Edits to a minibinder against a bacterial FAS1 domain-containing protein

The target was a FAS1 domain-containing protein from bacteria, with this sequence: MRKLMMTLAATTALAAPAYAQDMNIVETAAGAGNFTTLVAAVEAAGLVETLSGEGPFTVFAPTDEAFAALPEGTVEGLLADPEALAAVLTYHVVPGAVMSGDLSDGMTATTVNGADITVSIDMGTVMVNDATVSTADIEASNGVIHVIDSVILPPM

The starting binder had this sequence: DEEEEERAERIAERVYRALKRALGGEISEEDWEELYEIIKEALREAKENRDEFIEKFKEFVKKYSPTVRVPFIIALAAAAAELMQ

Backbone model:
């Protein structure tokens, strides 16, 4: 039952990429290990089925460090107003598959929240509102994930 | 009525499992048991006593760093939002 038997029979590198393409956005974020806050929020909100749907979706995924950097008053305000949290979560989702190559400086995109995000590109650095995209174009079976270094908050 | 309470309990169990999967090694087993009871109470009492259980929860998690505390707060808020719909 050791992997050595499979390694001997199928050592081609092509098999591994196919398995990565089979995971949806939620599974991909969960497997990465640094989106535990986002995944827990999505699971707690009952949004796994929605985000596992056909899509395509583009998700701007804050890291665990991005969530931890939220001001304490902001985090406590979201706990006191759960509907505000739903608005924040849906502000991170854009309908459609938006690759980094589709982005241009000054572009806006309408989120599932209904409010727009604004893309800025300066000397190769891509930002969404005030958040920097640290890793772009993580492909999932039903969409695209762009990693951001801070949580984006919808306008009032 | 009883269906609403069962839904809240299912959501509480989902929140607990999600958080335990994410943070299992960061929190003692005794604290997990207490957290589960607080989460259940917070979601079951969403209509009238929510603020009291939210304050109890916030006080309980203050002993943890932001990398542990924030996931708990965000997940509970997300579950409460889903329950209210």
């Amino acid at each position: 039952m050791r992997k050595l038997m499979m390694t001997l029979a199928a050592t081609t590198a092509l098999a591994a990429p196919a398995y990565a393409q089979d995971m949806n956005i939620v599974e991909t974020a969960a497997g990465a290990g640094n989106f535990t806050t986002l995944v827990a929020a999505v699971e707690a909100a009952g949004l796994v089925e929605t985000l596992s749907g056909e899509g395509p979706f583009t998700v701007f995924a804050p890291t665990d460090e991005a969530f931890a950097a939220l001001p304490e008053g902001t985090v406590e305000g979201l706990l006191a107003d759960p509907e505000a949290l739903a608005a924040v979560l849906t502000y991170h989702v854009v309908p459609g598959a938006v690759m980094s190559g589709d982005l241009s400086d000054g572009m806006t995109a309408t989120t599932v929240n209904g409010a727009d995000i604004t893309v800025s590109i300066d000397m190769g650095t891509v930002m969404v509102n005030d958040a920097t995209v640290s890793t772009a174009d993580i492909e999932a079976s039903n969409g695209v994930i762009h990693v951001i270094d801070s949580v984006i908050l919808p306008p009032m | 009525d009883e269906e609403e309470e069962e839904r809240a309990e299912r959501i509480a169990e989902r929140v607990y499992r999600a958080l335990k999967r994410a943070l299992g090694g960061e929190i003692s087993e005794e604290d997990w048991e207490e957290l589960y009871e607080i989460i259940k109470e917070a979601l079951r009492e969403a209509k009238e006593n929510r603020d009291e259980f939210i304050e109890k929860f916030k006080e309980f998690v203050k002993k943890y760093s932001p990398t542990v505390r924030v996931p708990f707060i965000i997940a509970l808020a997300a579950a409460a939002a889903e329950l209210m719909q």

All structures and effects on binding described here were computed, not measured.

The first candidate combined I54V+F72I. Binder Ile54, in helix 3, rested against target Leu79, while binder Phe72, in helix 4, had no consistent contact with the target. In the prediction, the pair strongly favored complex formation, and the candidate became the parent, the design on which further edits were made. Val54 touched target Ala80, binder Phe53 reached Leu79, and Ile72 stayed out of contact. Smaller side chains may have let the helices settle differently, but neither edit could be credited alone.

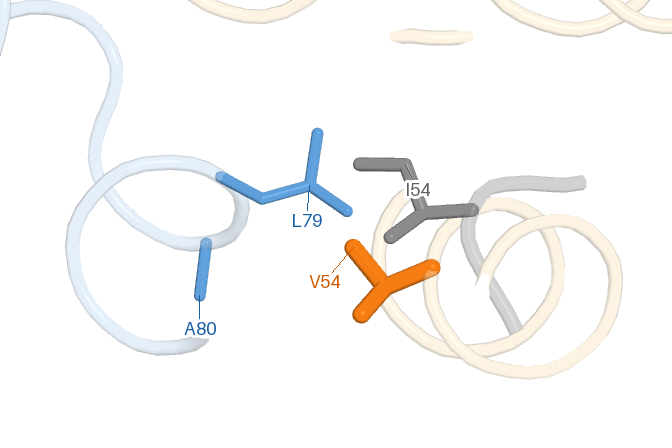
I54V near target Leu79 and Ala80, with the old side chain in gray, the new one in orange and target residues in blue. Each close-up shows one of several predicted models, with close polar atoms joined by dashes; only those that persist from model to model count as bonds in the text.

Next came K58R. Binder Lys58, in helix 3, lay against target Glu76 and formed a salt bridge with it. According to the structural model, binding was essentially unaffected, so the parent was kept. Arginine made the same bridge, suggesting that either positive side chain could serve.

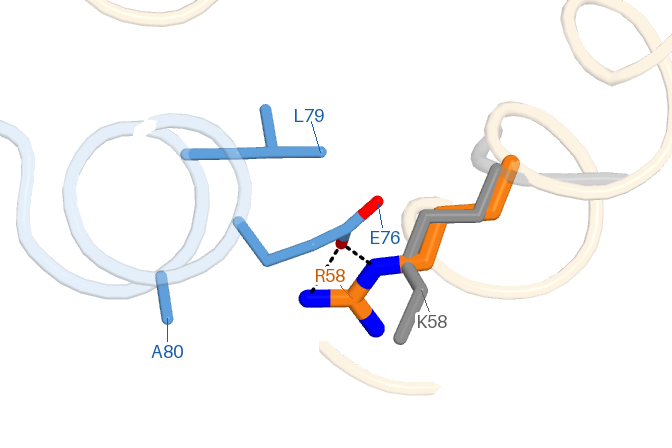
K58R with target Glu76, Leu79 and Ala80.

F57V shrank a helix 3 residue that touched target Leu79. It yielded a binder predicted to be tighter and became the new parent. Val57 still met Leu79, while in helix 1 binder Ala18 and Ala22 picked up contacts with target Ala40 and Thr36. Removing the bulky ring may have let the whole binder seat better.

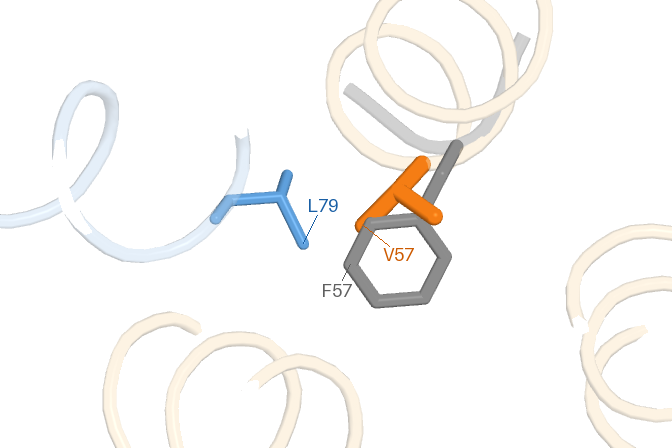
F57V beside target Leu79.

V70N put an amide in helix 4, where valine nestled against target Phe67 and Val75. Binding was expected to decrease relative to the parent, and the edit was dropped. Asn70 kept the Val75 contact and hydrogen-bonded to the backbone of Phe67, but no longer packed against that residue. The new bond probably did not repay the cost of burying a polar group on a hydrophobic patch.

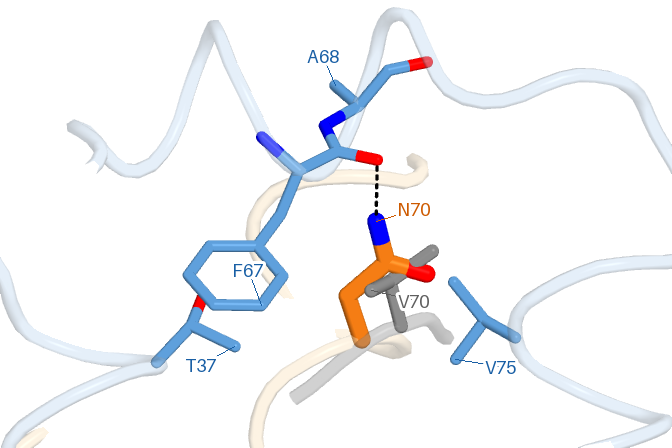
V70N among target Thr37, Phe67, Ala68 and Val75.

A18L enlarged a helix 1 alanine that sat against target Ala40 and Glu43. Following this edit, the modelled complex was much less stable, and the parent stood. Leu18 touched Glu43 and Ala44 instead, and binder Val15 lost its contact with Ala44. The helices apparently approached too closely here to admit a leucine.

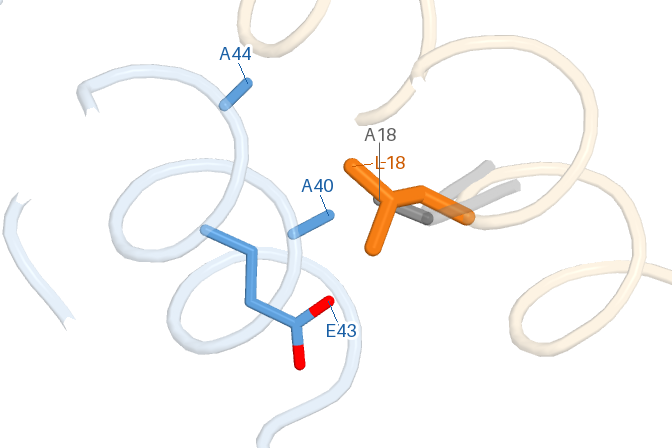
A18L facing target Ala40, Glu43 and Ala44.

A78I added a branched side chain in helix 4, where alanine met target Ala41, Ala44 and Ala45. Relative to the parent, it seemed in the prediction to strongly disfavor complex formation and was discarded. Ile78 kept those neighbors and also reached target Leu85 and Leu89, but binder Ala18, Ala80 and Glu82 each lost a contact. The extra bulk probably acted as a wedge, showing how a residue can touch more of the target while the overall fit suffers.

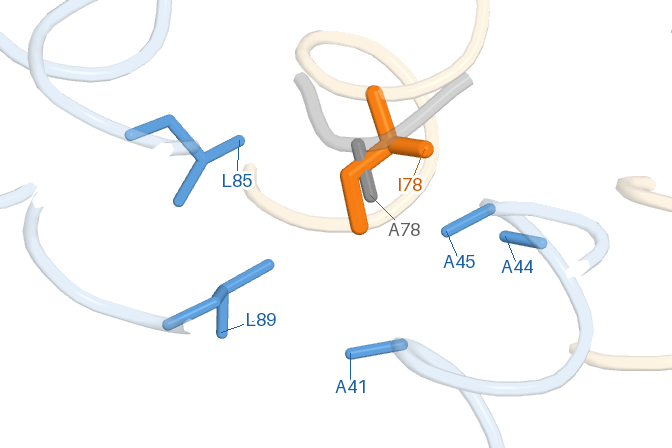
A78I with target Ala41, Ala44, Ala45, Leu85 and Leu89.

K58R was then tried on the parent carrying Val57, where binder Lys58 still touched and paired with target Glu76. The structural model again left binding about the same, and lysine stayed. Arg58 preserved the salt bridge, though not the packing, and apparently offered nothing extra.

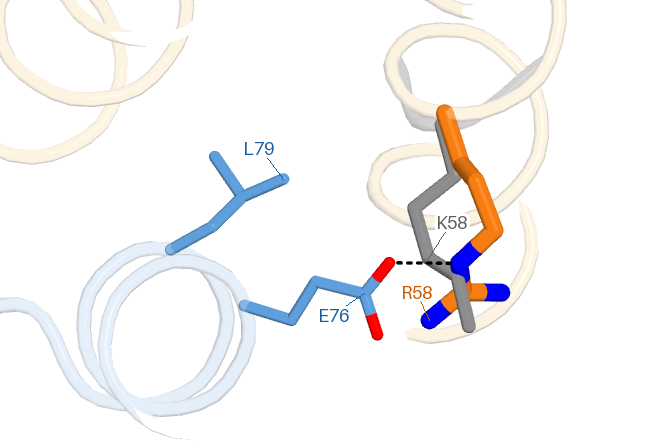
K58R near target Glu76 and Leu79.

A22D introduced a negative charge in helix 1, where alanine touched target Thr36. Applied to this binder, it gave a looser predicted complex and was not kept. Asp22 still reached Thr36, but binder Ala18 and Val70 lost contact with target Ala40 and Val75. A carboxylate is costly to shield from water, and this one gained no charged partner, which may explain the decline.

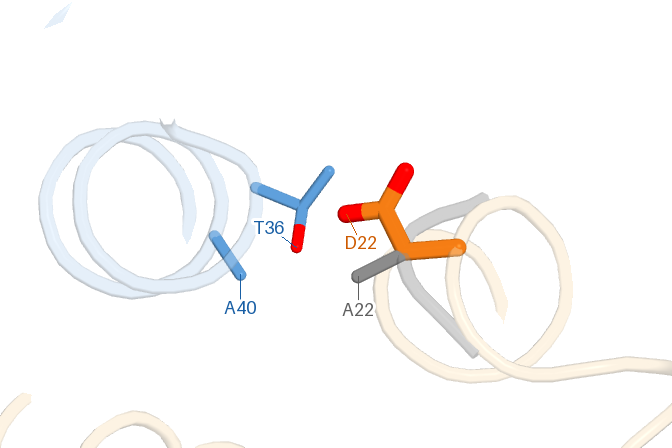
A22D beside target Thr36 and Ala40.

I74S replaced a helix 4 isoleucine that lay against target Thr37 and Leu85. With this variant, binding was expected to fall sharply, and the parent was retained. The binder could no longer be placed reliably on the target, so serine's contacts were unknown. Isoleucine likely provided a hydrophobic anchor that a small polar residue could not replace.

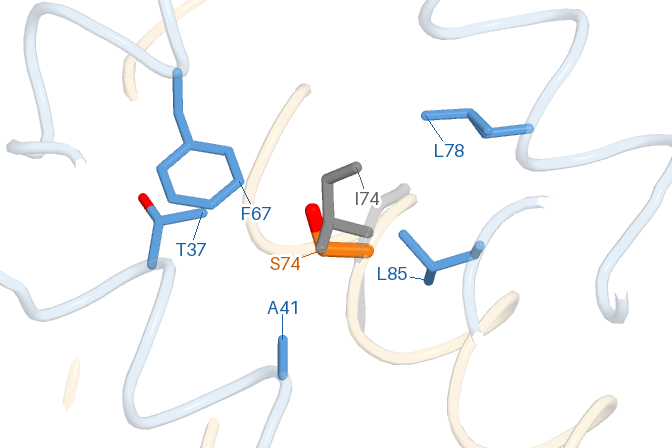
I74S, laid onto the parent's pose, with target Thr37, Ala41, Phe67, Leu78 and Leu85.

R14W changed a helix 1 arginine that leaned on target Glu43 and hydrogen-bonded to the backbones of Glu43 and Ala44. The predicted complex became less stable, and the edit was set aside. Trp14 only grazed Glu43. Its rigid ring seemingly gave up the hydrogen bonds without finding a surface to cover in exchange.

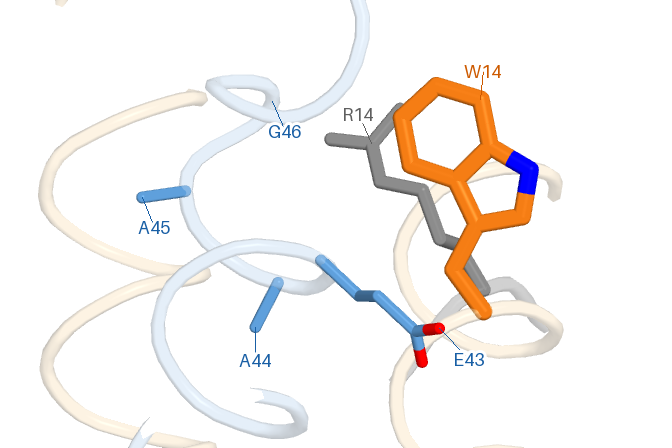
R14W near target Glu43, Ala44, Ala45 and Gly46.

E82N shortened and neutralized a residue near the end of helix 4 that touched target Ala45. The edit was predicted to strongly favor complex formation, and this candidate became the parent. Asn82 kept the Ala45 contact and hydrogen-bonded to the backbone of target Ala44, while binder Arg14 let go of Glu43 and Ala44. Backbone carbonyls exposed at the end of a target helix suit an amide donor better than a negative carboxylate, a plausible source of the gain.

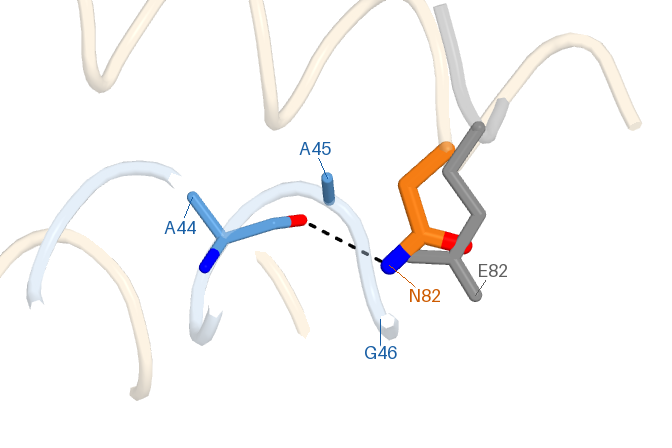
E82N with target Ala44, Ala45 and Gly46.

K58L removed the charge from the binder lysine paired with target Glu76. According to the structural model, binding was little changed, and the parent remained. Leu58 lost the salt bridge but lay against both Glu76 and Leu79. Either the added packing compensated or the bridge had contributed little.

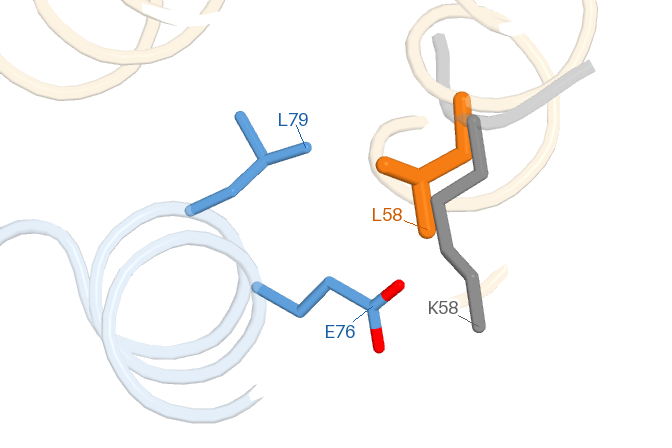
K58L beside target Glu76 and Leu79.

The next candidate carried V54L+N82E. Binder Val54 touched target Leu79 and Ala80, and binder Asn82 touched Ala45 and bonded to the Ala44 backbone. The pair yielded a much looser binder in the prediction and was rejected. Leu54 kept the same neighbors, whereas Glu82 lost the hydrogen bond, and the salt bridge from binder Lys58 also disappeared. Undoing E82N probably accounted for much of the loss, although leucine's share could not be separated.

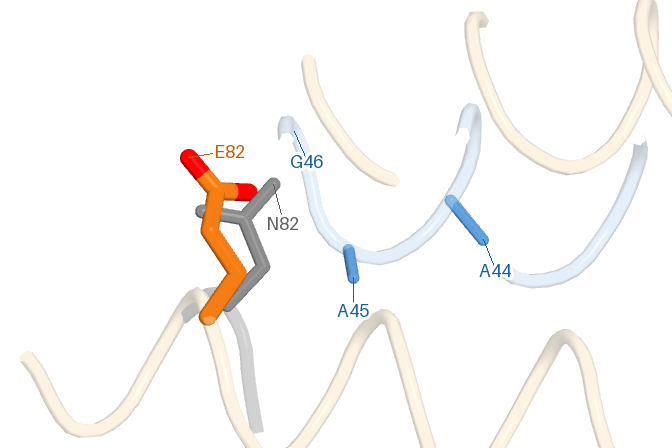
N82E near target Ala44, Ala45 and Gly46.

V54I+T67Q altered the binder valine against target Leu79 and Ala80, along with a helix 4 threonine that only brushed target Ala68. Binding was expected to stay level with the parent, which was kept. Ile54 held the same contacts, and Gln67 settled against Ala68. Unless the two effects cancelled, isoleucine and valine served about equally well at position 54 in this setting.

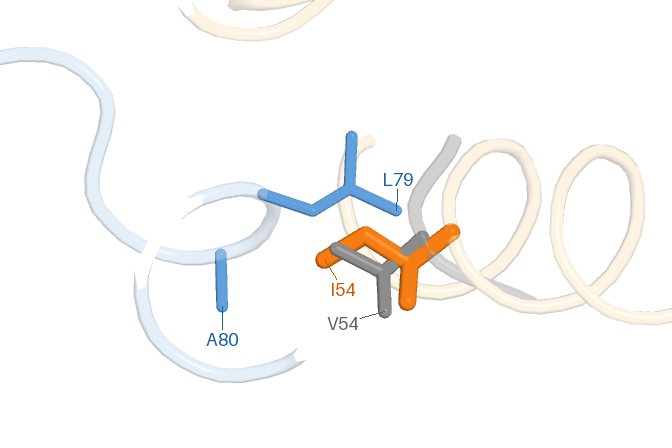
V54I with target Leu79 and Ala80.

A80S added a hydroxyl to a helix 4 alanine touching target Pro82. Following this edit, the modelled complex was about equally stable, and alanine was retained. Ser80 made the same contact, probably because it was small enough to fit the same space.

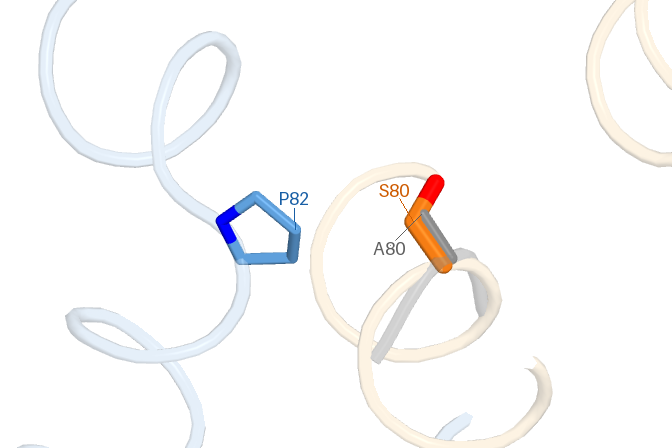
A80S beside target Pro82.

The best design overall carried I54V+F57V+F72I+E82N and was predicted to bind far better than the starting binder.

Its sequence was: DEEEEERAERIAERVYRALKRALGGEISEEDWEELYEIIKEALREAKENRDEFVEKVKEFVKKYSPTVRVPIIIALAAAAANLMQ

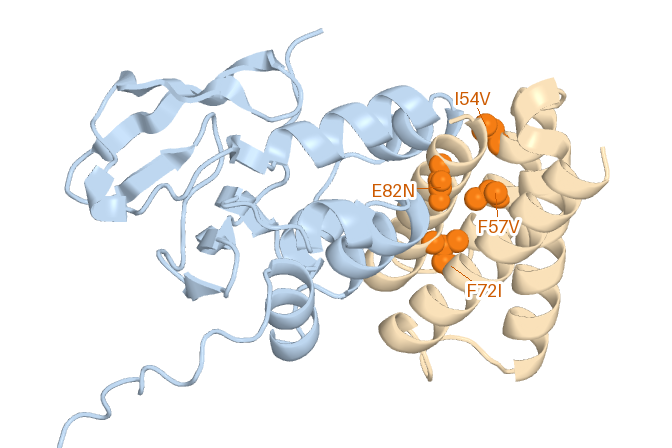
The whole final complex, with the target in pale blue, the binder in pale orange and side chains that differ from the start as orange spheres.

For this target, the predictions favored a close, largely hydrophobic fit along binder helix 4. They called for nonpolar side chains at binder positions 70 and 74, with valine against target Phe67 and Val75 and isoleucine against Thr37, Phe67 and Leu85. Alanine was preferred at binder positions 18, 22 and 78, facing the target helix from Thr36 to Ala45. At binder position 82, they favored a neutral amide able to donate a hydrogen bond to the backbone of target Ala44.

Around target Leu79, the predictions preferred valine to phenylalanine at binder position 57 and accepted valine or isoleucine at 54. Binder position 58 tolerated lysine, arginine or leucine, and position 80 alanine or serine. The changes predicted to weaken binding, and so to be avoided, were added bulk at binder positions 18 and 78, polar residues at 70 and 74, acidic residues at 22 and 82, and tryptophan at 14.